Researcher: This site mixes a proline, glycines and tyrosines with charged side chains, so a binder has to cover an uneven, partly oily surface without stranding its polar groups. The target is a bacterial transcription regulator, a PadR N-terminal domain-containing protein, and the binder is a 63-residue helical minibinder.

The target sequence is: MKDLEEKAQRFLPLTESTYYILISLVEPGHGYGIMQNVAAVSGDRVRLGPGTLYGALTNMLRQGLIERAGERALEGERRKVYALTGLGRAVVLLECERLEALSRIGRKAAARLAAGEKES

The starting design is: MSEAEKLAQLRRDFPRLRKAYYAGDTSVDGEIERLLSSADALYKATGSPKVRRAFRAMMRYFA

This is the structural model for those sequences.
């Protein structure tokens, strides 16, 4: 547990694209589904091209953040399903905590900026 | 190159890259990225059902 968390810490911070891909795999999914989900949850701010997605998934497999989870060859075509590993889950959880902390600090600064704007 | 010629090239490249990928040849990863990007671009440019089907097959196999 602690060793996994320490290893996961070294992946932070994530790029926005890496973050969205990993959170799209809280439930196992296919590459095309990942592309669609990332576009949807990001409000189209992050749109992955297919080649970029392939490269990202290949890297995440190598890094041990995701794994192949169940593949069934039915009626001719194999379908790859990806899932988070224990390391991948830990990375997502730690990144969420990091972003929450950043947001908390940022809101304090934003409140000061808004207060100064009123006094001008 | 015409849309038909581009599709024909993608259809020739796909089985070759599948074979290399299945054999564990990571040296073709860049070609696979380009294949997928090219198929996506061709579909976006043409709207062709044949291109869409080819692109989806490639995505299901590689990604």
């Amino acid at each position: 547990m602690k060793d996994l968390e320490e290893k996961a810490q070294r992946f932070l911070p994530l790029t926005e694209s890496t973050y969205y891909i990993l959170i799209s795999l809280v439930e196992p999914g296919h590459g095309y589904g990942i592309m669609q989900n990332v576009a949807a949850v990001s409000g189209d701010r992050v749109r992955l091209g297919p080649g970029t997605l392939y490269g990202a998934l290949t890297n995440m497999l190598r890094q041990g953040l995701i794994e192949r989870a169940g593949e069934r060859a039915l009626e001719g075509e194999r379908r790859k399903v990806y899932a988070l590993t224990g390391l991948g889950r830990a990375v997502v959880l730690l990144e969420c905590e990091r972003l929450e902390a950043l947001s908390r600090i940022g809101r304090k600064a934003a409140a000061r900026l808004a207060a100064g704007e009123k006094e001008s | 190159m015409s849309e038909a010629e581009k599709l024909a090239q993608l259809r020739r490249d796909f089985p070759r890259l599948r074979k290399a990928y299945y054999a564990g040849d990571t040296s073709v990863d860049g070609e696979i990225e380009r294949l997928l990007s090219s198929a996506d671009a061709l579909y976006k440019a043409t709207g062709s059902p044949k291109v869409r089907r080819a692109f989806r097959a490639m995505m299901r196999y590689f990604a």

Modeller: Every structure and outcome here is a computed prediction, and none is a laboratory measurement. Each step edits the incumbent, meaning the best design so far, and is judged against it.

Researcher: The first step is S37→H + F55→W, in the binder's second and third helices. What happens?

Modeller: The pair is predicted to be damaging. S37 starts out grazing target G51, and F55 rests against target P50. With both enlarged, the binder cannot be placed reliably. Crowding is a plausible cause, but this step cannot assign it to either edit.

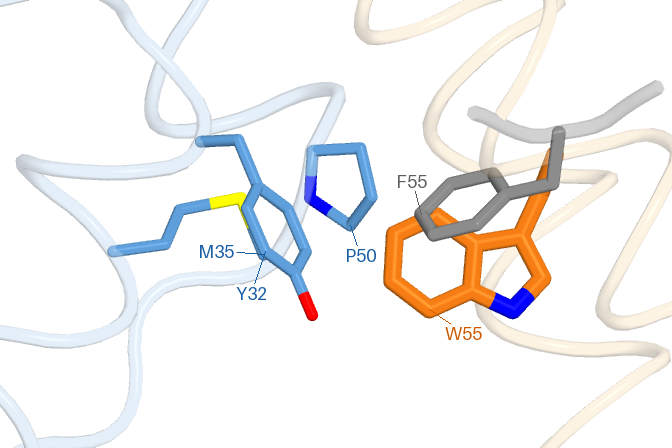
Binder F55→W with target Y32, M35 and P50, showing the old side chain in gray, the new one in orange and the target's residues in blue. Here and below, any dashes link polar atoms that lie close in one sampled model; only those that persist from model to model count as bonds in the text.

Researcher: What about D29→S, in the second helix?

Modeller: That is predicted to be damaging too. Binder D29 lies against target Y54 and hydrogen-bonds to it, while the serine variant has no dependable bound arrangement. Serine can form hydrogen bonds, but it is shorter and uncharged, so it may be a poorer partner for the tyrosine.

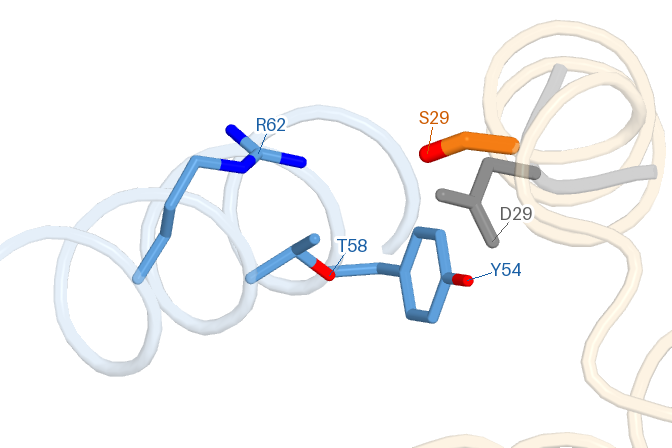
Binder D29→S with target Y54, T58 and R62.

Researcher: And D29→L at the same position?

Modeller: Leucine is predicted to be severely damaging, and the binder's placement is again uncertain. It branches much as aspartate does, but its side chain cannot accept a hydrogen bond from target Y54. That suggests shape alone is not enough here.

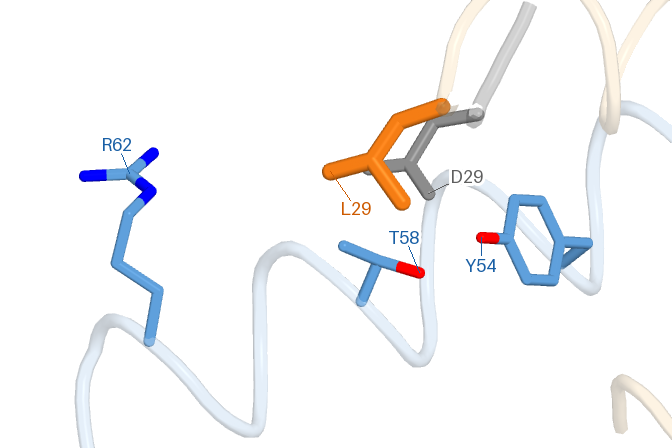
Binder D29→L with target Y54, T58 and R62.

Researcher: How does E33→A fare, one turn along the helix?

Modeller: It is predicted to be advantageous, and this variant becomes the incumbent. E33 lies across target G51, Y54 and G55, whereas A33 touches only G51. Glycines leave the target's backbone exposed, so a methyl group may let the helices sit together without burying a charge. A smaller footprint can be a better fit.

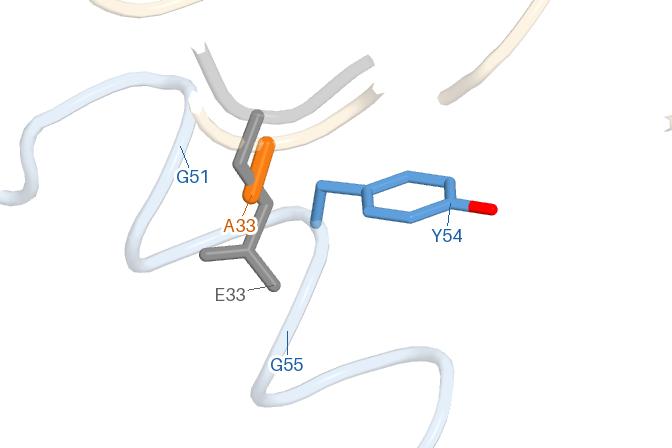
Binder E33→A with target G51, Y54 and G55.

Researcher: With A33 carried forward, what does D29→M do?

Modeller: The edit is predicted to be very damaging. M29 meets target T58, giving up aspartate's contact and hydrogen bond with target Y54. Binder Y21, in the first helix, also loses its contact with Y54, so the aspartate may help organize the packing around that ring.

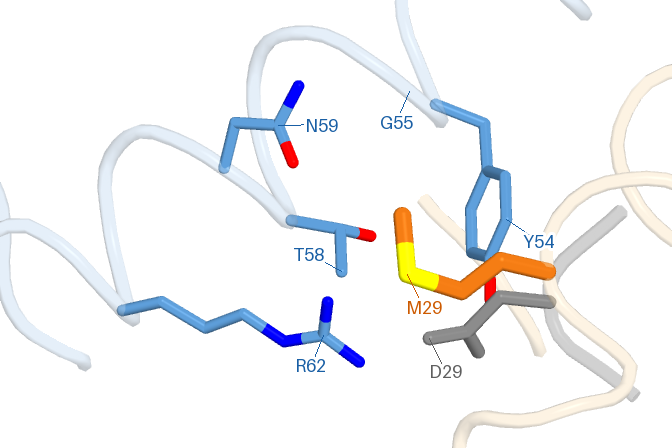
Binder D29→M with target Y54, G55, T58, N59 and R62.

Researcher: What comes of R56→S, in the third helix?

Modeller: Serine is predicted to be tolerated, with essentially no change, so the incumbent keeps R56. The arginine only brushes target Y32, and the serine has no lasting contact with the target. This position appears to contribute little to the interface.

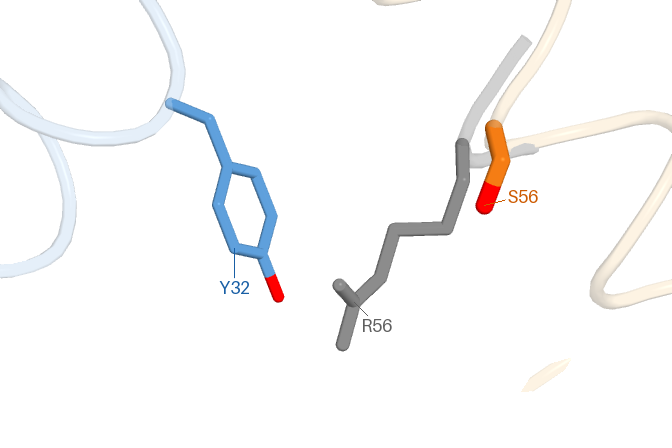
Binder R56→S with target Y32.

Researcher: Back in the second helix, what about D40→M?

Modeller: It is predicted to be tolerated, about level with the incumbent, and is not kept. D40 sits against target P50, and M40 retains that contact while also reaching target M35. Pairing methionines looks chemically reasonable, and the contacts do not explain why it brings no gain.

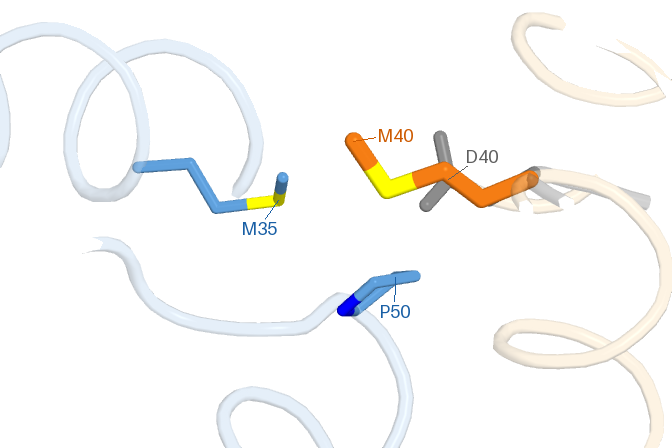
Binder D40→M with target M35 and P50.

Researcher: D29→K reverses a charge. How does it compare?

Modeller: The reversal is predicted to be strongly damaging. Like methionine, lysine lies against target T58 in place of Y54, and binder Y21 again loses its contact with Y54. Lysine's charged amine cannot accept a hydrogen bond, which fits the inference that this position needs a compact acceptor such as aspartate's carboxylate.

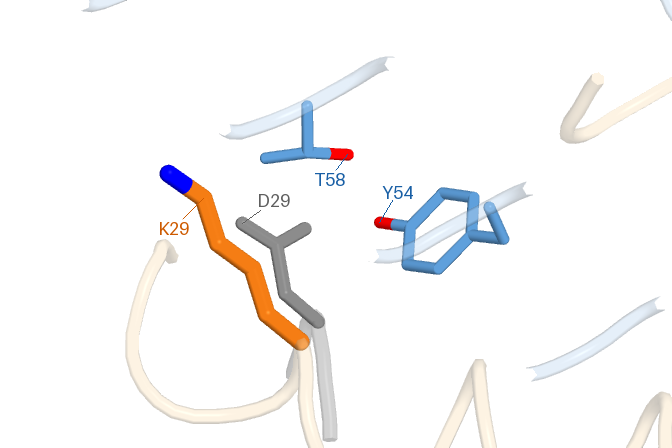
Binder D29→K with target Y54 and T58.

Researcher: What is the result of L36→N + F55→V?

Modeller: Together they are predicted to be severely damaging. Binder L36, in the second helix, spans target P50 and Y54, and F55 also meets P50. The variant yields no trustworthy complex. Asparagine brings a polar amide to a nonpolar patch and valine removes bulk, but their effects are not separated here.

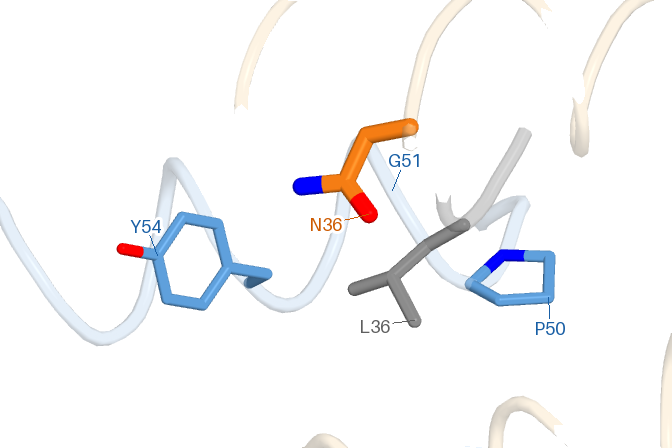
Binder L36→N with target P50, G51 and Y54.

Researcher: And F55→W by itself?

Modeller: Alone, it is predicted to be damaging. Where phenylalanine rests on target P50, tryptophan only skims P50 and Y32. The backbone hydrogen bond between binder A63 and target G31 also disappears, suggesting that the larger ring displaces the end of the third helix.

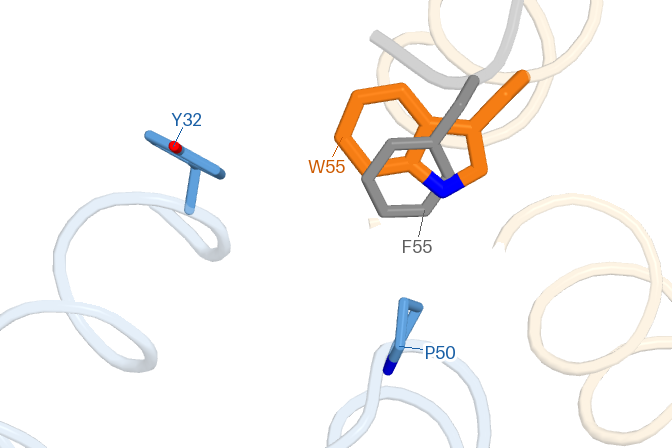
Binder F55→W with target Y32 and P50.

Researcher: What does I32→E do in the second helix?

Modeller: Glutamate there is predicted to be highly damaging. Binder I32 presses against target Y54, and without it no bound position emerges clearly. A likely reason is that a charge, costly to strip of water, replaces a hydrocarbon surface beside the ring.

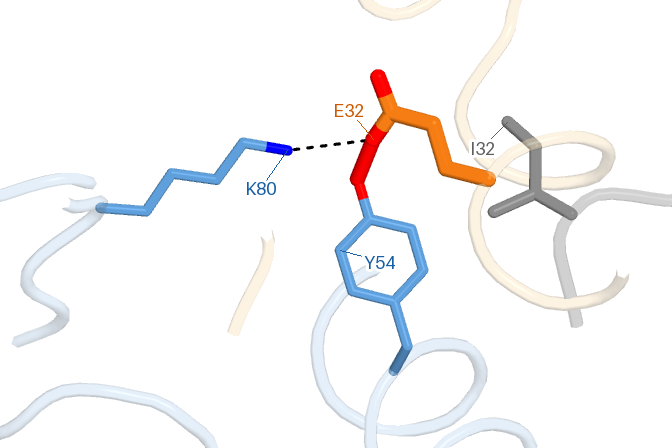
Binder I32→E with target Y54 and K80.

Researcher: How about R60→P, late in the third helix?

Modeller: This step is predicted to be severely damaging. In the incumbent, R60 lies against target E77 and forms a salt bridge with it, while the variant's placement is unresolved. Proline removes the charge and also lacks the backbone NH that a helix uses, so either loss could matter.

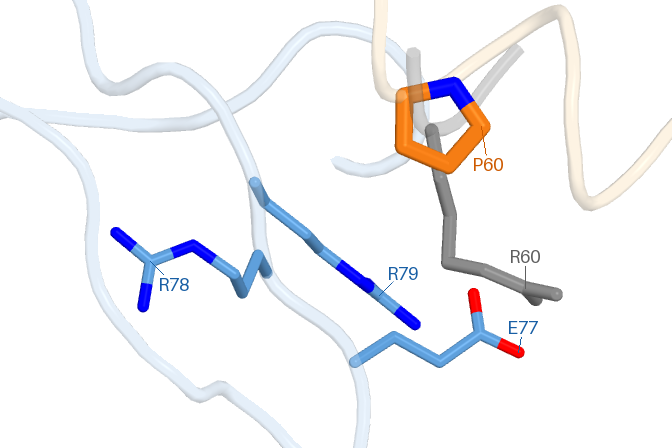
Binder R60→P with target E77, R78 and R79.

Researcher: Returning to position 32, what does I32→M give?

Modeller: Methionine is also predicted to be highly damaging. No reliable complex shows what replaces isoleucine's contact with target Y54. Since both a charged and a nonpolar replacement fare badly, isoleucine's compact, branched shape probably matters as well as its oiliness.

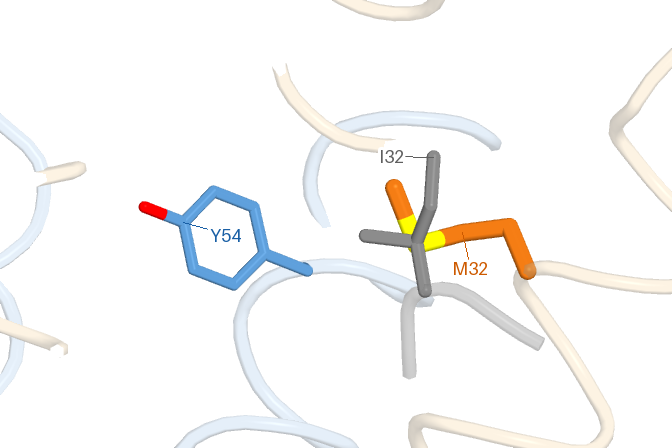
Binder I32→M with target Y54.

Researcher: What happens with A33→L?

Modeller: It is predicted to be very damaging. A33 sits against target G51, and with leucine the binder has no well-defined seat. Alanine outperforms both glutamate and leucine, which suggests that space opposite this glycine is tight, whatever the side chain's polarity.

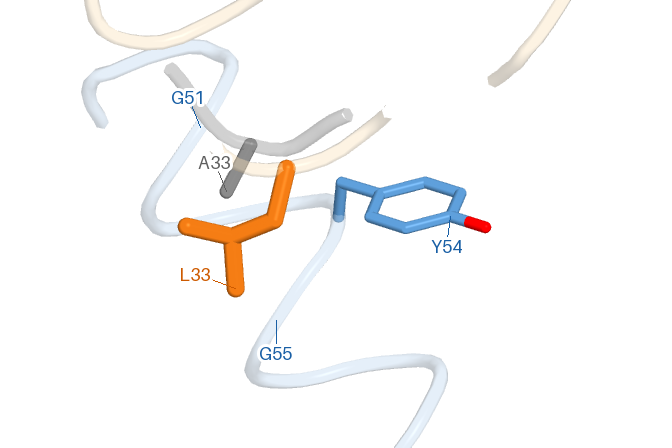
Binder A33→L with target G51, Y54 and G55.

Researcher: And L36→V?

Modeller: Valine is predicted to be strongly damaging. L36 bridges target P50 and Y54, but the variant's contacts cannot be read with confidence. Valine is still nonpolar, yet it is shorter and less suited to a helix, so it may fail to reach both rings.

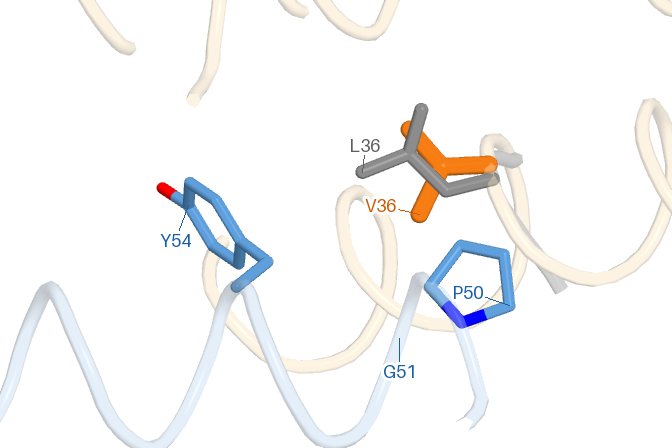
Binder L36→V with target P50, G51 and Y54.

Researcher: How does D29→S + L36→P turn out?

Modeller: The combination is predicted to be severely damaging, leaving no credible bound arrangement. It removes both the aspartate that hydrogen-bonds to target Y54 and the leucine that covers P50 and Y54. Proline may also distort the second helix, although its share is unclear, since D29→S is already unfavorable in the starting design.

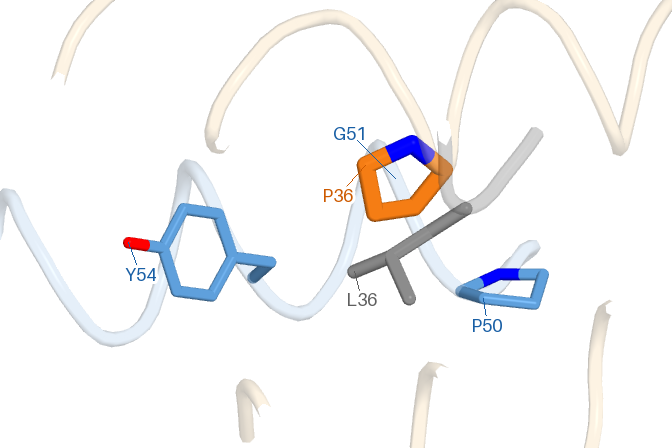
Binder L36→P with target P50, G51 and Y54.

Researcher: What about A63→L, at the binder's C-terminus?

Modeller: That edit is predicted to be advantageous, and it joins A33 in the incumbent. A63 interacts through its backbone, hydrogen-bonding to target Y82 and to the backbone of target G31. L63 keeps the Y82 bond, loses the G31 bond, and nestles its side chain against target P50, L53 and Y54. Elsewhere, binder L36 gains contact with target G51, while binder S37 loses a hydrogen bond to that glycine's backbone. The added nonpolar packing seems to outweigh the lost bonds.

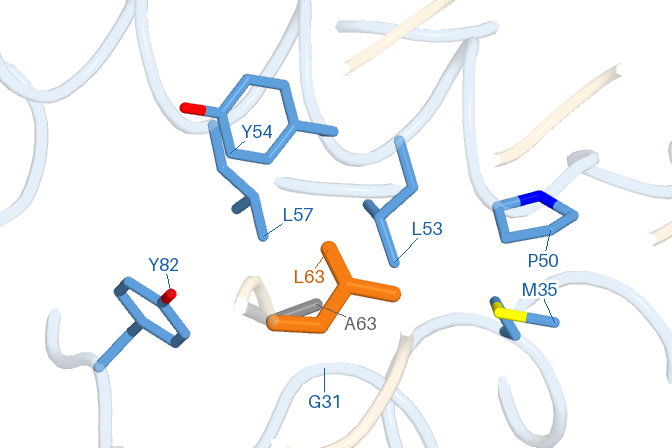
Binder A63→L with target G31, M35, P50, L53, Y54, L57 and Y82.

Researcher: From that incumbent, what does M59→F + L63→W do?

Modeller: The pair is predicted to be highly damaging. Binder M59, in the third helix, touches target P50, and L63 fits against P50, L53 and Y54. With aromatic rings at both positions, the docking becomes uncertain. They may overfill the space around the proline, though neither can be blamed individually.

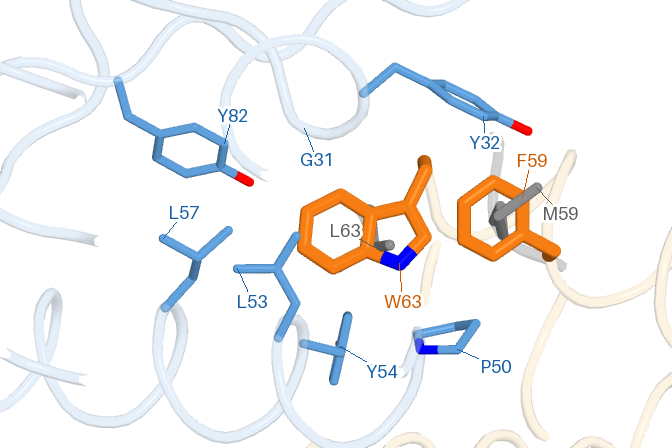
Binder M59→F + L63→W with target G31, Y32, P50, L53, Y54, L57 and Y82.

Researcher: And F55→L + Y61→V, both in the third helix?

Modeller: These edits are predicted to be advantageous, and both enter the incumbent. L55 only grazes target P50, where F55 rests against it, and V61 keeps the backbone hydrogen bond that Y61 makes to target K80. Binder M59 gains contact with target M35. Smaller side chains may let the helix settle differently, but the contacts do not fully explain the gain, and neither edit can take the credit alone.

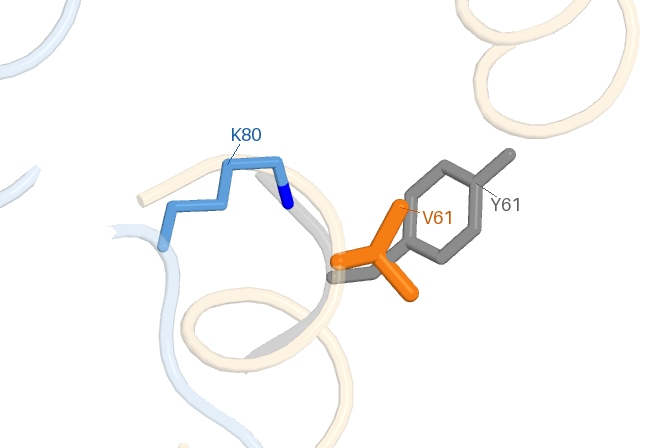
Binder Y61→V with target K80.

Researcher: Which design comes out best overall?

Modeller: It is the one carrying E33→A + F55→L + Y61→V + A63→L. It is predicted to be far better than the start, and its interface is modelled with confidence.

Its sequence is: MSEAEKLAQLRRDFPRLRKAYYAGDTSVDGEIARLLSSADALYKATGSPKVRRALRAMMRVFL

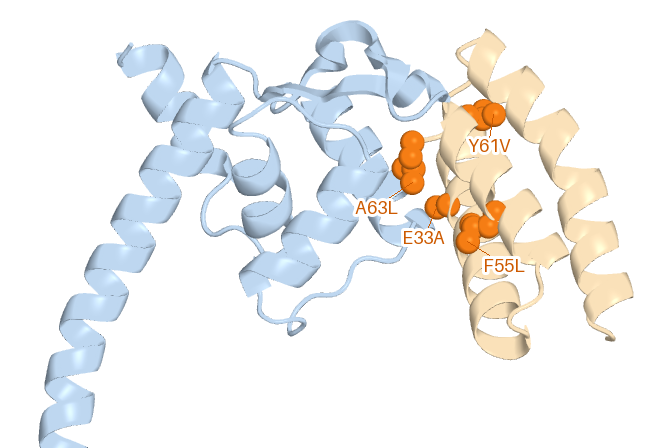
The whole final complex, with the target in pale blue, the binder in pale orange and the side chains that differ from the start as orange spheres.

Researcher: So what does this target want from a binder?

Modeller: The predictions favor a closely fitted, mostly nonpolar surface around target P50 and Y54. In the best design, binder Y21, I32, L36, F62 and L63 surround Y54, while L36, D40, M59 and L63 cover P50. Among the residues tried, the preferences are isoleucine at 32, leucine at 36 and 63, and a small alanine at 33, opposite target G51. Y21 and F62 are never varied, so their roles rest on modelled contacts alone.

For polar contacts, the predictions favor aspartate at binder position 29. It hydrogen-bonds to target Y54 and, in the best design, forms a salt bridge with target R62. Binder R60 pairs with target E77, and the backbone at binder positions 61 and 63 bonds to target K80 and Y82, respectively. Binder positions 40 and 56 look more permissive, each on the evidence of a single replacement.

The predictions argue against replacing the binder's D29, adding bulk at 33, putting tryptophan at 55, pairing large aromatics at 59 and 63, or placing proline in the contacting helices. Even conservative nonpolar edits at 32 and 36 are expected to weaken binding, so side chains here appear to need a matching shape as well as suitable chemistry.